# A nanobody against a Jiangella nuclear transport factor 2 family protein

The target is a nuclear transport factor 2 family protein from Jiangella.

Target sequence: MRQPEPVTVPDPATVDGGDPTAVAVAALTAAYSFDTAHDASSADAMDRAQTWLAAPYDSSAYDLDGLRQDVERDWERWSQHQAFASINGIEPHTTDVDTPDTATRAERRFYVRMTPIGRDAWNGPLVEHQWFAFLERASAGDPWRVVGLQTPLAHR

Starting nanobody, numbered sequentially: QVQLQESGGGLVQAGDSLRLSCAASGRISKLYSMGWFRQAPGKEREFVAASVVFSLYADSVKGRFTISRNNAKNTVYLQMNSLKPEDTAVYYCVAATIYVVNSDIQPGNFDYWGQGTQVTVSS

The predicted pose of the binder on its target:
């Protein structure tokens, strides 16, 4: 049986910037790419996600710094196990009140379930987040960027 | 309630190319990931490639295999170039109702499986 593996961040050259879903999924995949065996701190994952964001990851537009801070609080514990974040996938969520895309604006909703996995027998607790992603581009021919990422439960 | 039908397998020589196809039918509206696993005799099923919002590949096929998807036809393709005898396997089309990521790609992440198509690469 295969063991979970650390998240591999999508190569920006392979992500279709004209697809707002691809951009949002890439940003979240990168933001969860915590790996204490190779990262100096929880900020390294956020730096990897920065490519798809319109503003610095720690701006008020994003709840990403809250996610980073929660992981940073446990960084020493994760490091003792050479732990990394494992996610099963990014689950799309649709509702009756979804806002339709325009040429320059898009909204997406996802669930992400993260489990810290030690490179030993240790596993951390499951954490679940619901993310609201907001994307914009200057015009229909431009690449999308994530202008907002909000999670109502994990950091508030 | 989703059926996956593979085609394009066969016997080829090392260095040849082959293109596999997989068409999905039934309740296909939420197939967010489609891809391929393979199983060689006496081995466990092994991830090959997935088309999600971007392409994911196993290290052993990266640079040689290309996955593509026609959403209008609900069909996924695997272009296999520079085939080697170690690529000999039954290739299974798979589909999932989530956007899979490389972190935890297991057979269990995929809800739907085709019957498989044999690829044999002789030296």
């Amino acid at each position: 049986m295969r063991q979970p593996e650390p998240v591999t961040v999508p190569d920006p050259a392979t992500v279709d910037g004209g697809d707002p879903t691809a951009v949002a999924v890439a940003a979240l995949t990168a933001a969860y790419s915590f790996d204490t065996a190779h990262d100096a701190s929880s900020a390294d994952a956020m730096d990897r996600a920065q490519t798809w964001l319109a503003a610095p990851y720690d701006s008020s537009a994003y709840d990403l710094d809250g996610l980073r801070q929660d992981v940073e609080r446990d960084w020493e514990r994760w490091s003792q196990h050479q732990a990394f974040a494992s996610i099963n996938g990014i689950e799309p969520h649709t509702t009756d009140v979804d806002t339709p895309d325009t040429a320059t604006r898009a909204e997406r909703r996802f669930y992400v379930r993260m489990t810290p996995i030690g490179r030993d027998a240790w596993n951390g607790p499951l954490v679940e987040h619901q993310w609201f992603a907001f994307l914009e581009r200057a015009s229909a021919g431009d690449p999308w960027r994530v202008v907002g990422l909000q999670t109502p439960l994990a950091h508030r | 309630q989703v059926q996956l039908q593979e085609s394009g397998g066969g016997l080829v020589q090392a260095g040849d190319s082959l293109r596999l196809s997989c068409a999905a039918s039934g309740r296909i509206s939420k197939l967010y990931s489609m891809g391929w696993f393979r199983q060689a005799p006496g081995k466990e099923r092994e991830f090959v490639a997935a088309s999600v919002v971007f392409s994911l590949y196993a290290d052993s096929v990266k640079g040689r295999f290309t996955i593509s998807r026609n959403n209008a036809k609900n069909t996924v393709y695997l272009q296999m170039n520079s085939l080697k005898p170690e690529d000999t396997a039954v290739y299974y089309c798979v589909a999932a109702t989530i956007y899979v990521v490389n972190s935890d790609i297991q057979p269990g992440n995929f809800d739907y499986w085709g019957q498989g198509t044999q690829v044999t690469v002789s030296s």

Nothing here is measured; every structure and outcome is a prediction.

## The target's N-terminus and Pro92

Step 1. The variant with leucine 56 to lysine and glutamine 106 to threonine is predicted to bind less tightly than the starting design, which remains the incumbent. Binder Leu56 has no stable contact, while Gln106 in CDR3 lies against target Arg2 and hydrogen-bonds to its backbone. Threonine may be too short to do this, but the variant cannot be placed reliably on the target.

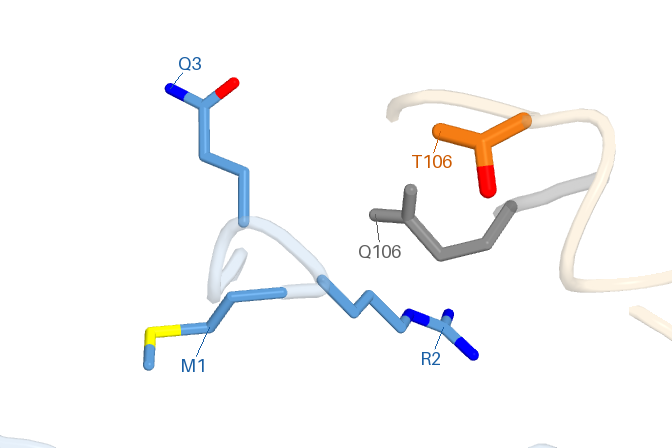
Glutamine 106 to threonine near target Met1, Arg2 and Gln3, with the old side chain gray, the new one orange and the target blue. In every panel, a dashed line is a polar contact in that particular model; some don't hold up in repeat predictions, and the text doesn't count them.

Step 2. Tyrosine 32 to phenylalanine with threonine 97 to arginine strengthens predicted binding, and both are carried forward. Binder Phe32 in CDR1 rests on target Pro92 as the tyrosine does, and Arg97, like the threonine, only grazes it. Elsewhere, binder Ser103 gains packing and a backbone hydrogen bond with target Ser86, and binder Asp104 bonds to target Asn88. CDR3 may sit better, though neither substitution can be credited alone.

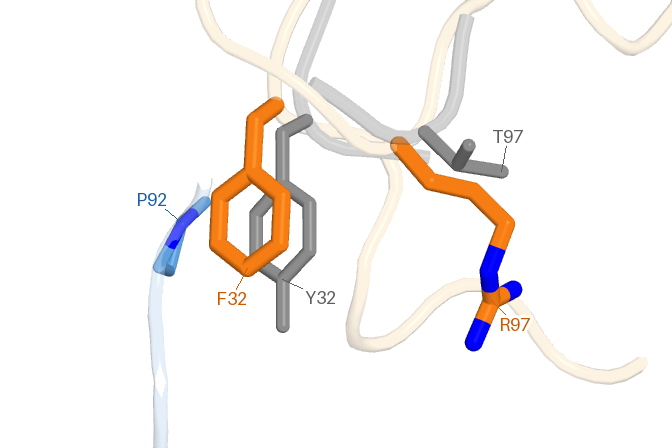
Tyrosine 32 to phenylalanine and threonine 97 to arginine beside target Pro92.

## CDR3 along the target's strands and N-terminal loop

Step 3. If you substitute tyrosine 99 to proline and asparagine 109 to aspartate, predicted binding falls sharply. Binder Tyr99 contacts target Thr21, Val25, Ile90, Pro92 and Phe110, and pairs backbone to backbone with Ile90, whereas binder Asn109 just brushes target Asn88. Proline lacks both the aromatic ring and a backbone NH, making it the likelier cause. No dependable complex emerges, and the pair is dropped.

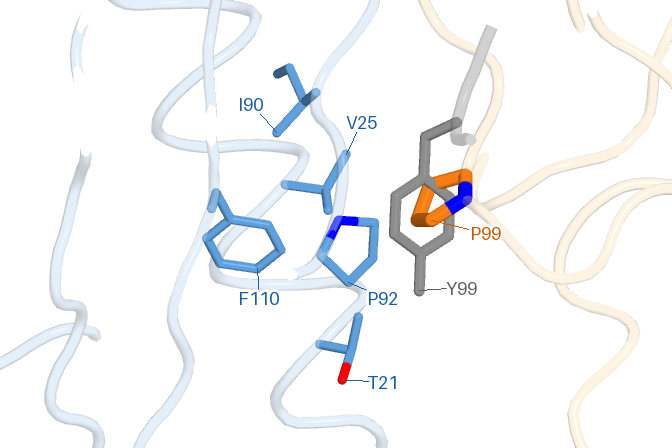
Tyrosine 99 to proline among target Thr21, Val25, Ile90, Pro92 and Phe110.

Step 4. With isoleucine 98 to leucine and serine 103 to alanine, modelled recognition is far poorer than in the incumbent. Binder Ile98 leans on target Glu91. Binder Ser103 touches target Val7 and Ser86 and hydrogen-bonds with Glu5, Ser86 and Ile87, linking the N-terminal loop to a strand. Losing its hydroxyl could loosen that link, but the variant's position is uncertain and leucine may contribute.

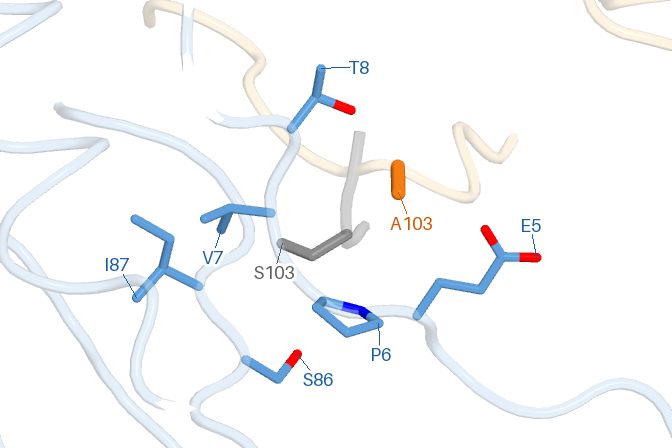
Serine 103 to alanine between target Glu5 to Thr8 and Ser86 and Ile87.

Step 5. The variant with tyrosine 99 to histidine and serine 103 to phenylalanine is dropped, with much weaker predicted binding. Histidine offers a smaller, more polar ring to the largely hydrophobic patch around target Val25, and phenylalanine may crowd the serine's site beside target Val7. Either could explain the absence of a convincing complex.

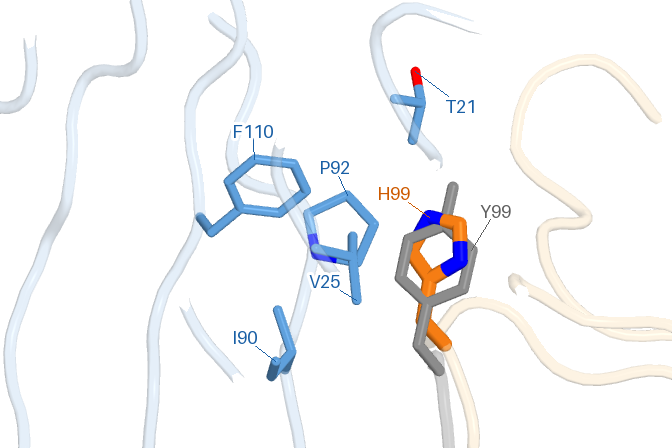
Tyrosine 99 to histidine with target Thr21, Val25, Ile90, Pro92 and Phe110.

Step 6. Lysine 30 to tyrosine with asparagine 102 to glutamine is expected to lower affinity greatly, so the incumbent stands. Binder Lys30 hardly reaches target Thr94. Binder Asn102 sits against target Val7 and Thr8 and hydrogen-bonds with Arg2, Pro6 and Thr8. An extra methylene could push its amide out of register, although no trustworthy structure confirms this.

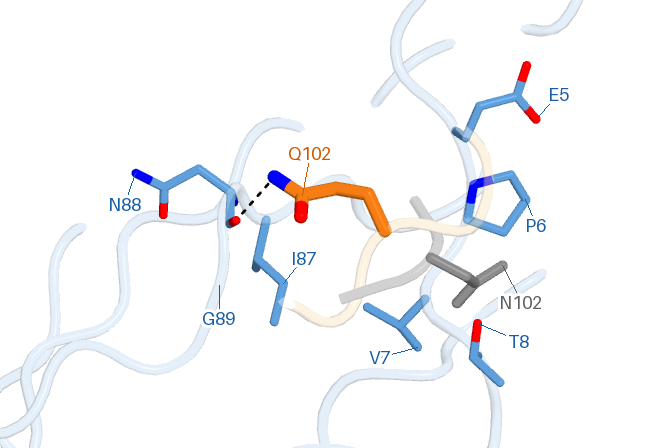
Asparagine 102 to glutamine near target Glu5 to Thr8 and Ile87 to Gly89.

Step 7. The variant with phenylalanine 32 to leucine and aspartate 104 to leucine is predicted to bind far less tightly than the incumbent and is set aside. It gives up the aromatic ring on target Pro92 and puts a nonpolar group where aspartate bonds to target Asn88. Both losses are plausible causes, and the binding geometry is unresolved.

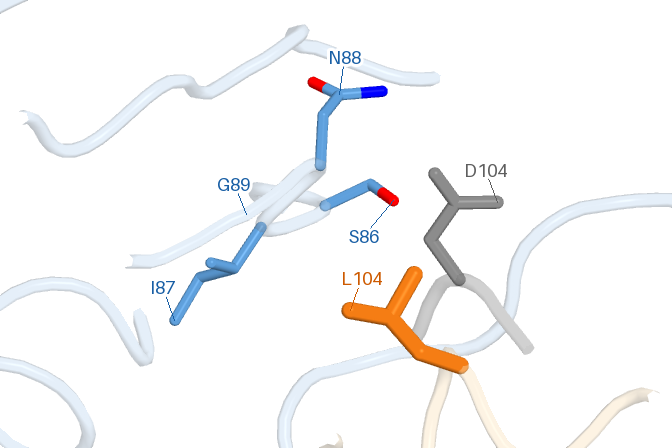
Aspartate 104 to leucine beside target Ser86 to Gly89.

Step 8. Isoleucine 98 to proline greatly weakens predicted binding and is discarded. The isoleucine lies on target Glu91, just before binder Tyr99 pairs with the strand. Proline may remove that packing or distort the neighboring backbone; no reliable complex is available to tell which.

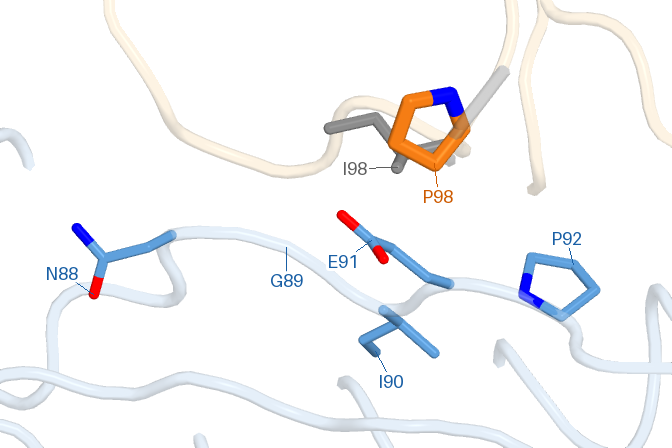
Isoleucine 98 to proline along target Asn88 to Pro92.

## The helical face and adjoining strands

Step 9. If you substitute valine 53 to isoleucine and aspartate 104 to asparagine, predicted binding goes up, giving a new incumbent. Binder Ile53 in CDR2 meets the same helix residues as valine, target Ala22 and Val25. Binder Asn104 stays against target Asn88 without the hydrogen bond, and binder Asn102 loses its bond to target Arg2. Added nonpolar bulk or the removal of a charge may help, but the contacts do not explain the gain.

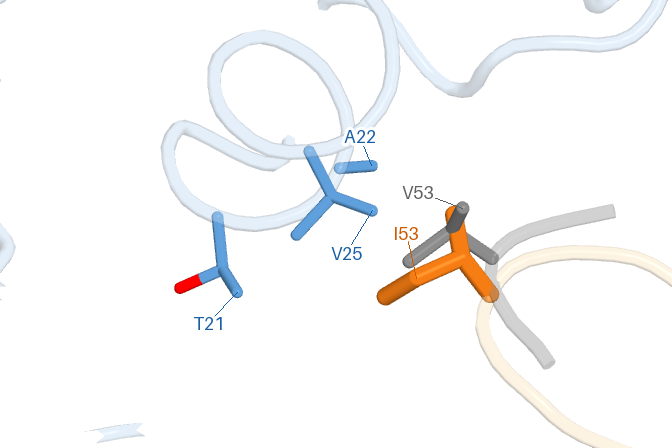
Valine 53 to isoleucine facing target Thr21, Ala22 and Val25.

Step 10. With isoleucine 53 to methionine and valine 101 to methionine, modelled recognition is much poorer, and the incumbent stays. Binder Ile53 fits against the target helix, and Val101 against target Ile87 and Ile90. Long, flexible chains may suit these surfaces less than compact, branched ones, though the variant finds no clear placement.

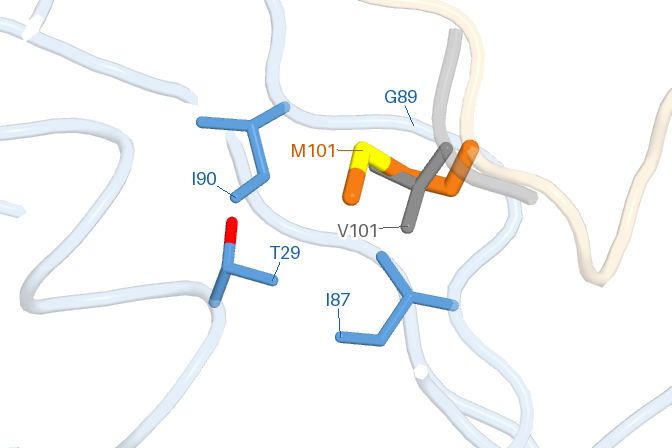
Valine 101 to methionine near target Thr29, Ile87, Gly89 and Ile90.

Step 11. The isoleucine 53 to leucine variant is dropped, as it is predicted to bind worse. Leucine retains target Ala22 and Val25 and adds Thr21, but the binder's framework Phe47 loses contact with target Arg2. Moving the side-chain branch may shift the whole binder, so an extra local contact need not help.

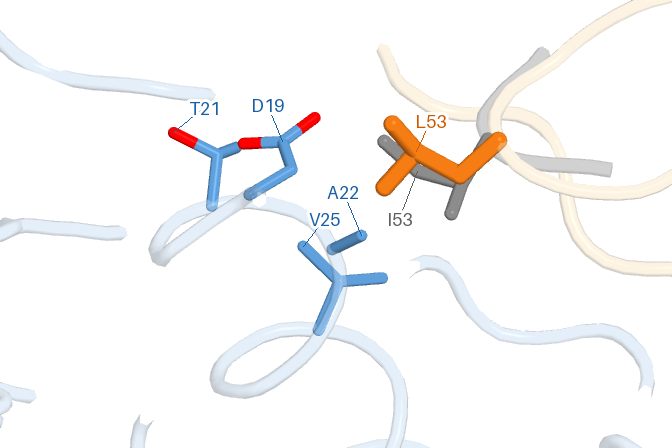
Isoleucine 53 to leucine against target Asp19, Thr21, Ala22 and Val25.

## Around target Arg2 and Pro10

Step 12. Isoleucine 105 to valine is expected to lower affinity greatly and is not kept. Binder Ile105 presses against target Arg2, which valine scarcely reaches. Binder Phe47 also loses Arg2, and Ser103 loses its packing on target Val7 and its backbone bond to Ser86. One methyl group appears to support the surrounding interface.

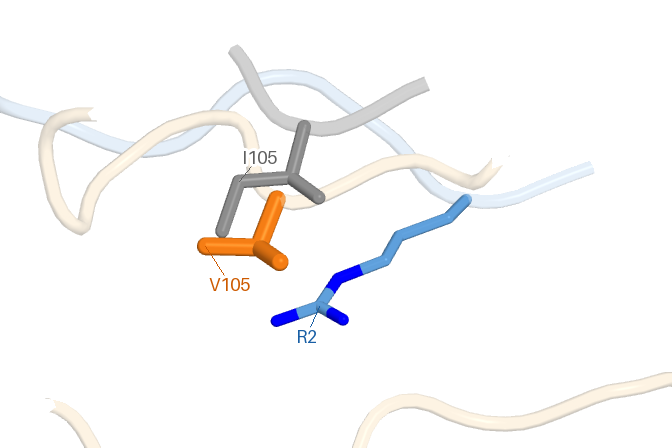
Isoleucine 105 to valine beside target Arg2.

Step 13. The phenylalanine 54 to serine variant is predicted to bind far more tightly and becomes the incumbent. Binder Phe54 covers target Pro10, while serine only skims Thr14. Binder Ile53 now reaches target Pro10 and Ala26, although binder Tyr99 no longer packs against target Ile90. Removing the ring probably lets Ile53 settle into the space.

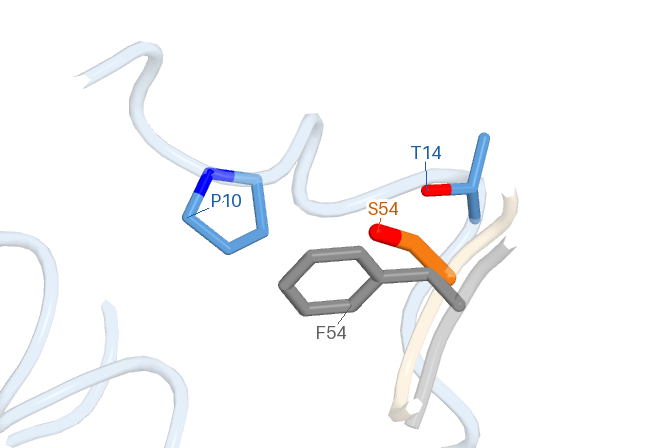
Phenylalanine 54 to serine near target Pro10 and Thr14.

Step 14. Isoleucine 98 to phenylalanine with asparagine 102 to valine severely weakens predicted binding, leaving the incumbent in place. Valine has no amide to bond with target Pro6 and Thr8, and phenylalanine adds bulk beside target Glu91. With no credible complex, their effects cannot be separated.

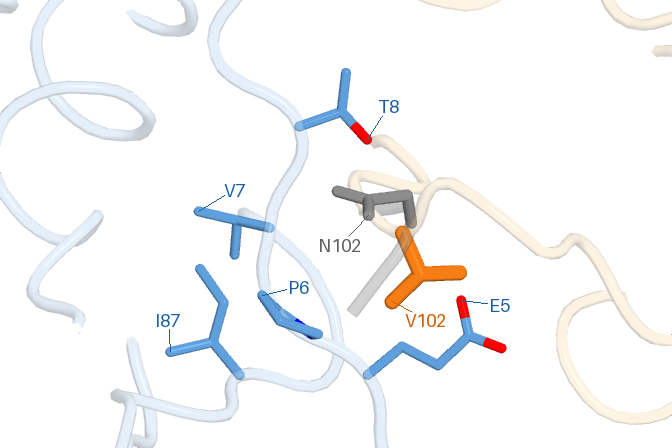
Asparagine 102 to valine near target Glu5 to Thr8 and Ile87.

Step 15. If you substitute isoleucine 105 to tyrosine, predicted binding drops steeply, and the incumbent holds. Tyrosine keeps no lasting contact with target Arg2 or any other target residue. Binder Tyr99 regains packing on target Ile90, but binder Asn102 loses its bonds to the backbone of target Pro6 and Thr8, and binder Ser103 its backbone pairing with target Glu5. Like valine, tyrosine seems to fit poorly and unsettle CDR3.

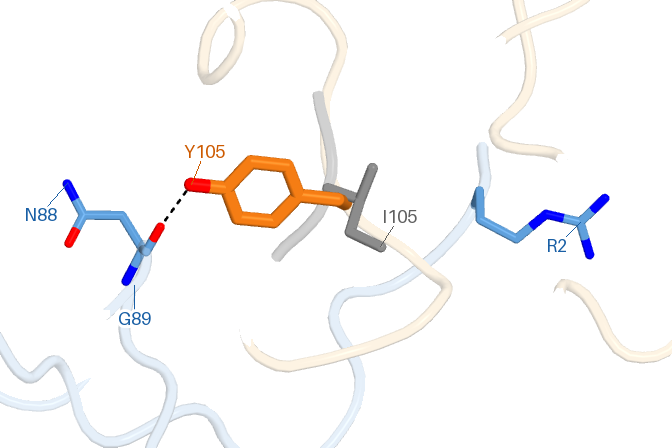
Isoleucine 105 to tyrosine with target Arg2, Asn88 and Gly89.

## What the target wants

The best design comes from step 13 and combines Phe32, Ile53, Ser54, Arg97 and Asn104. It is predicted to bind far better than the start, with a confidently modelled interface.

Final sequence: QVQLQESGGGLVQAGDSLRLSCAASGRISKLFSMGWFRQAPGKEREFVAASVISSLYADSVKGRFTISRNNAKNTVYLQMNSLKPEDTAVYYCVAARIYVVNSNIQPGNFDYWGQGTQVTVSS

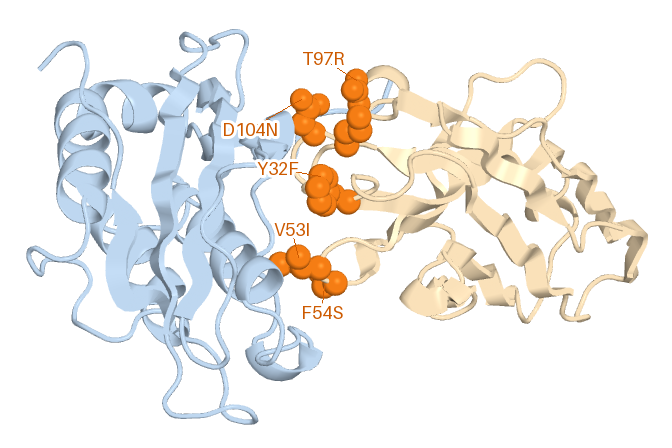
The final complex, with the target pale blue, the binder pale orange and the side chains that differ from the start as orange spheres.

The predictions favor an interface carried by CDR3. Binder Tyr99 supplies a large ring for target Thr21, Val25 and Pro92, and a backbone partner for Ile90. Compact, branched Ile98 and Val101 lie along the strand, while small, polar Asn102 and Ser103 hydrogen-bond to the N-terminal loop, with Ser103 also reaching Ser86 and Ile87. An aromatic residue at binder position 32 and a polar one at 104 complete this surface. Apart from position 98, these preferences rest on paired substitutions and are tentative.

Single substitutions give firmer predictions. They favor isoleucine at binder position 105 against target Arg2, isoleucine over leucine at 53 against the helix, and small serine over phenylalanine at 54. They advise against proline at 98, against shrinking or enlarging 105, and against bulk at 54 that may keep Ile53 from the target.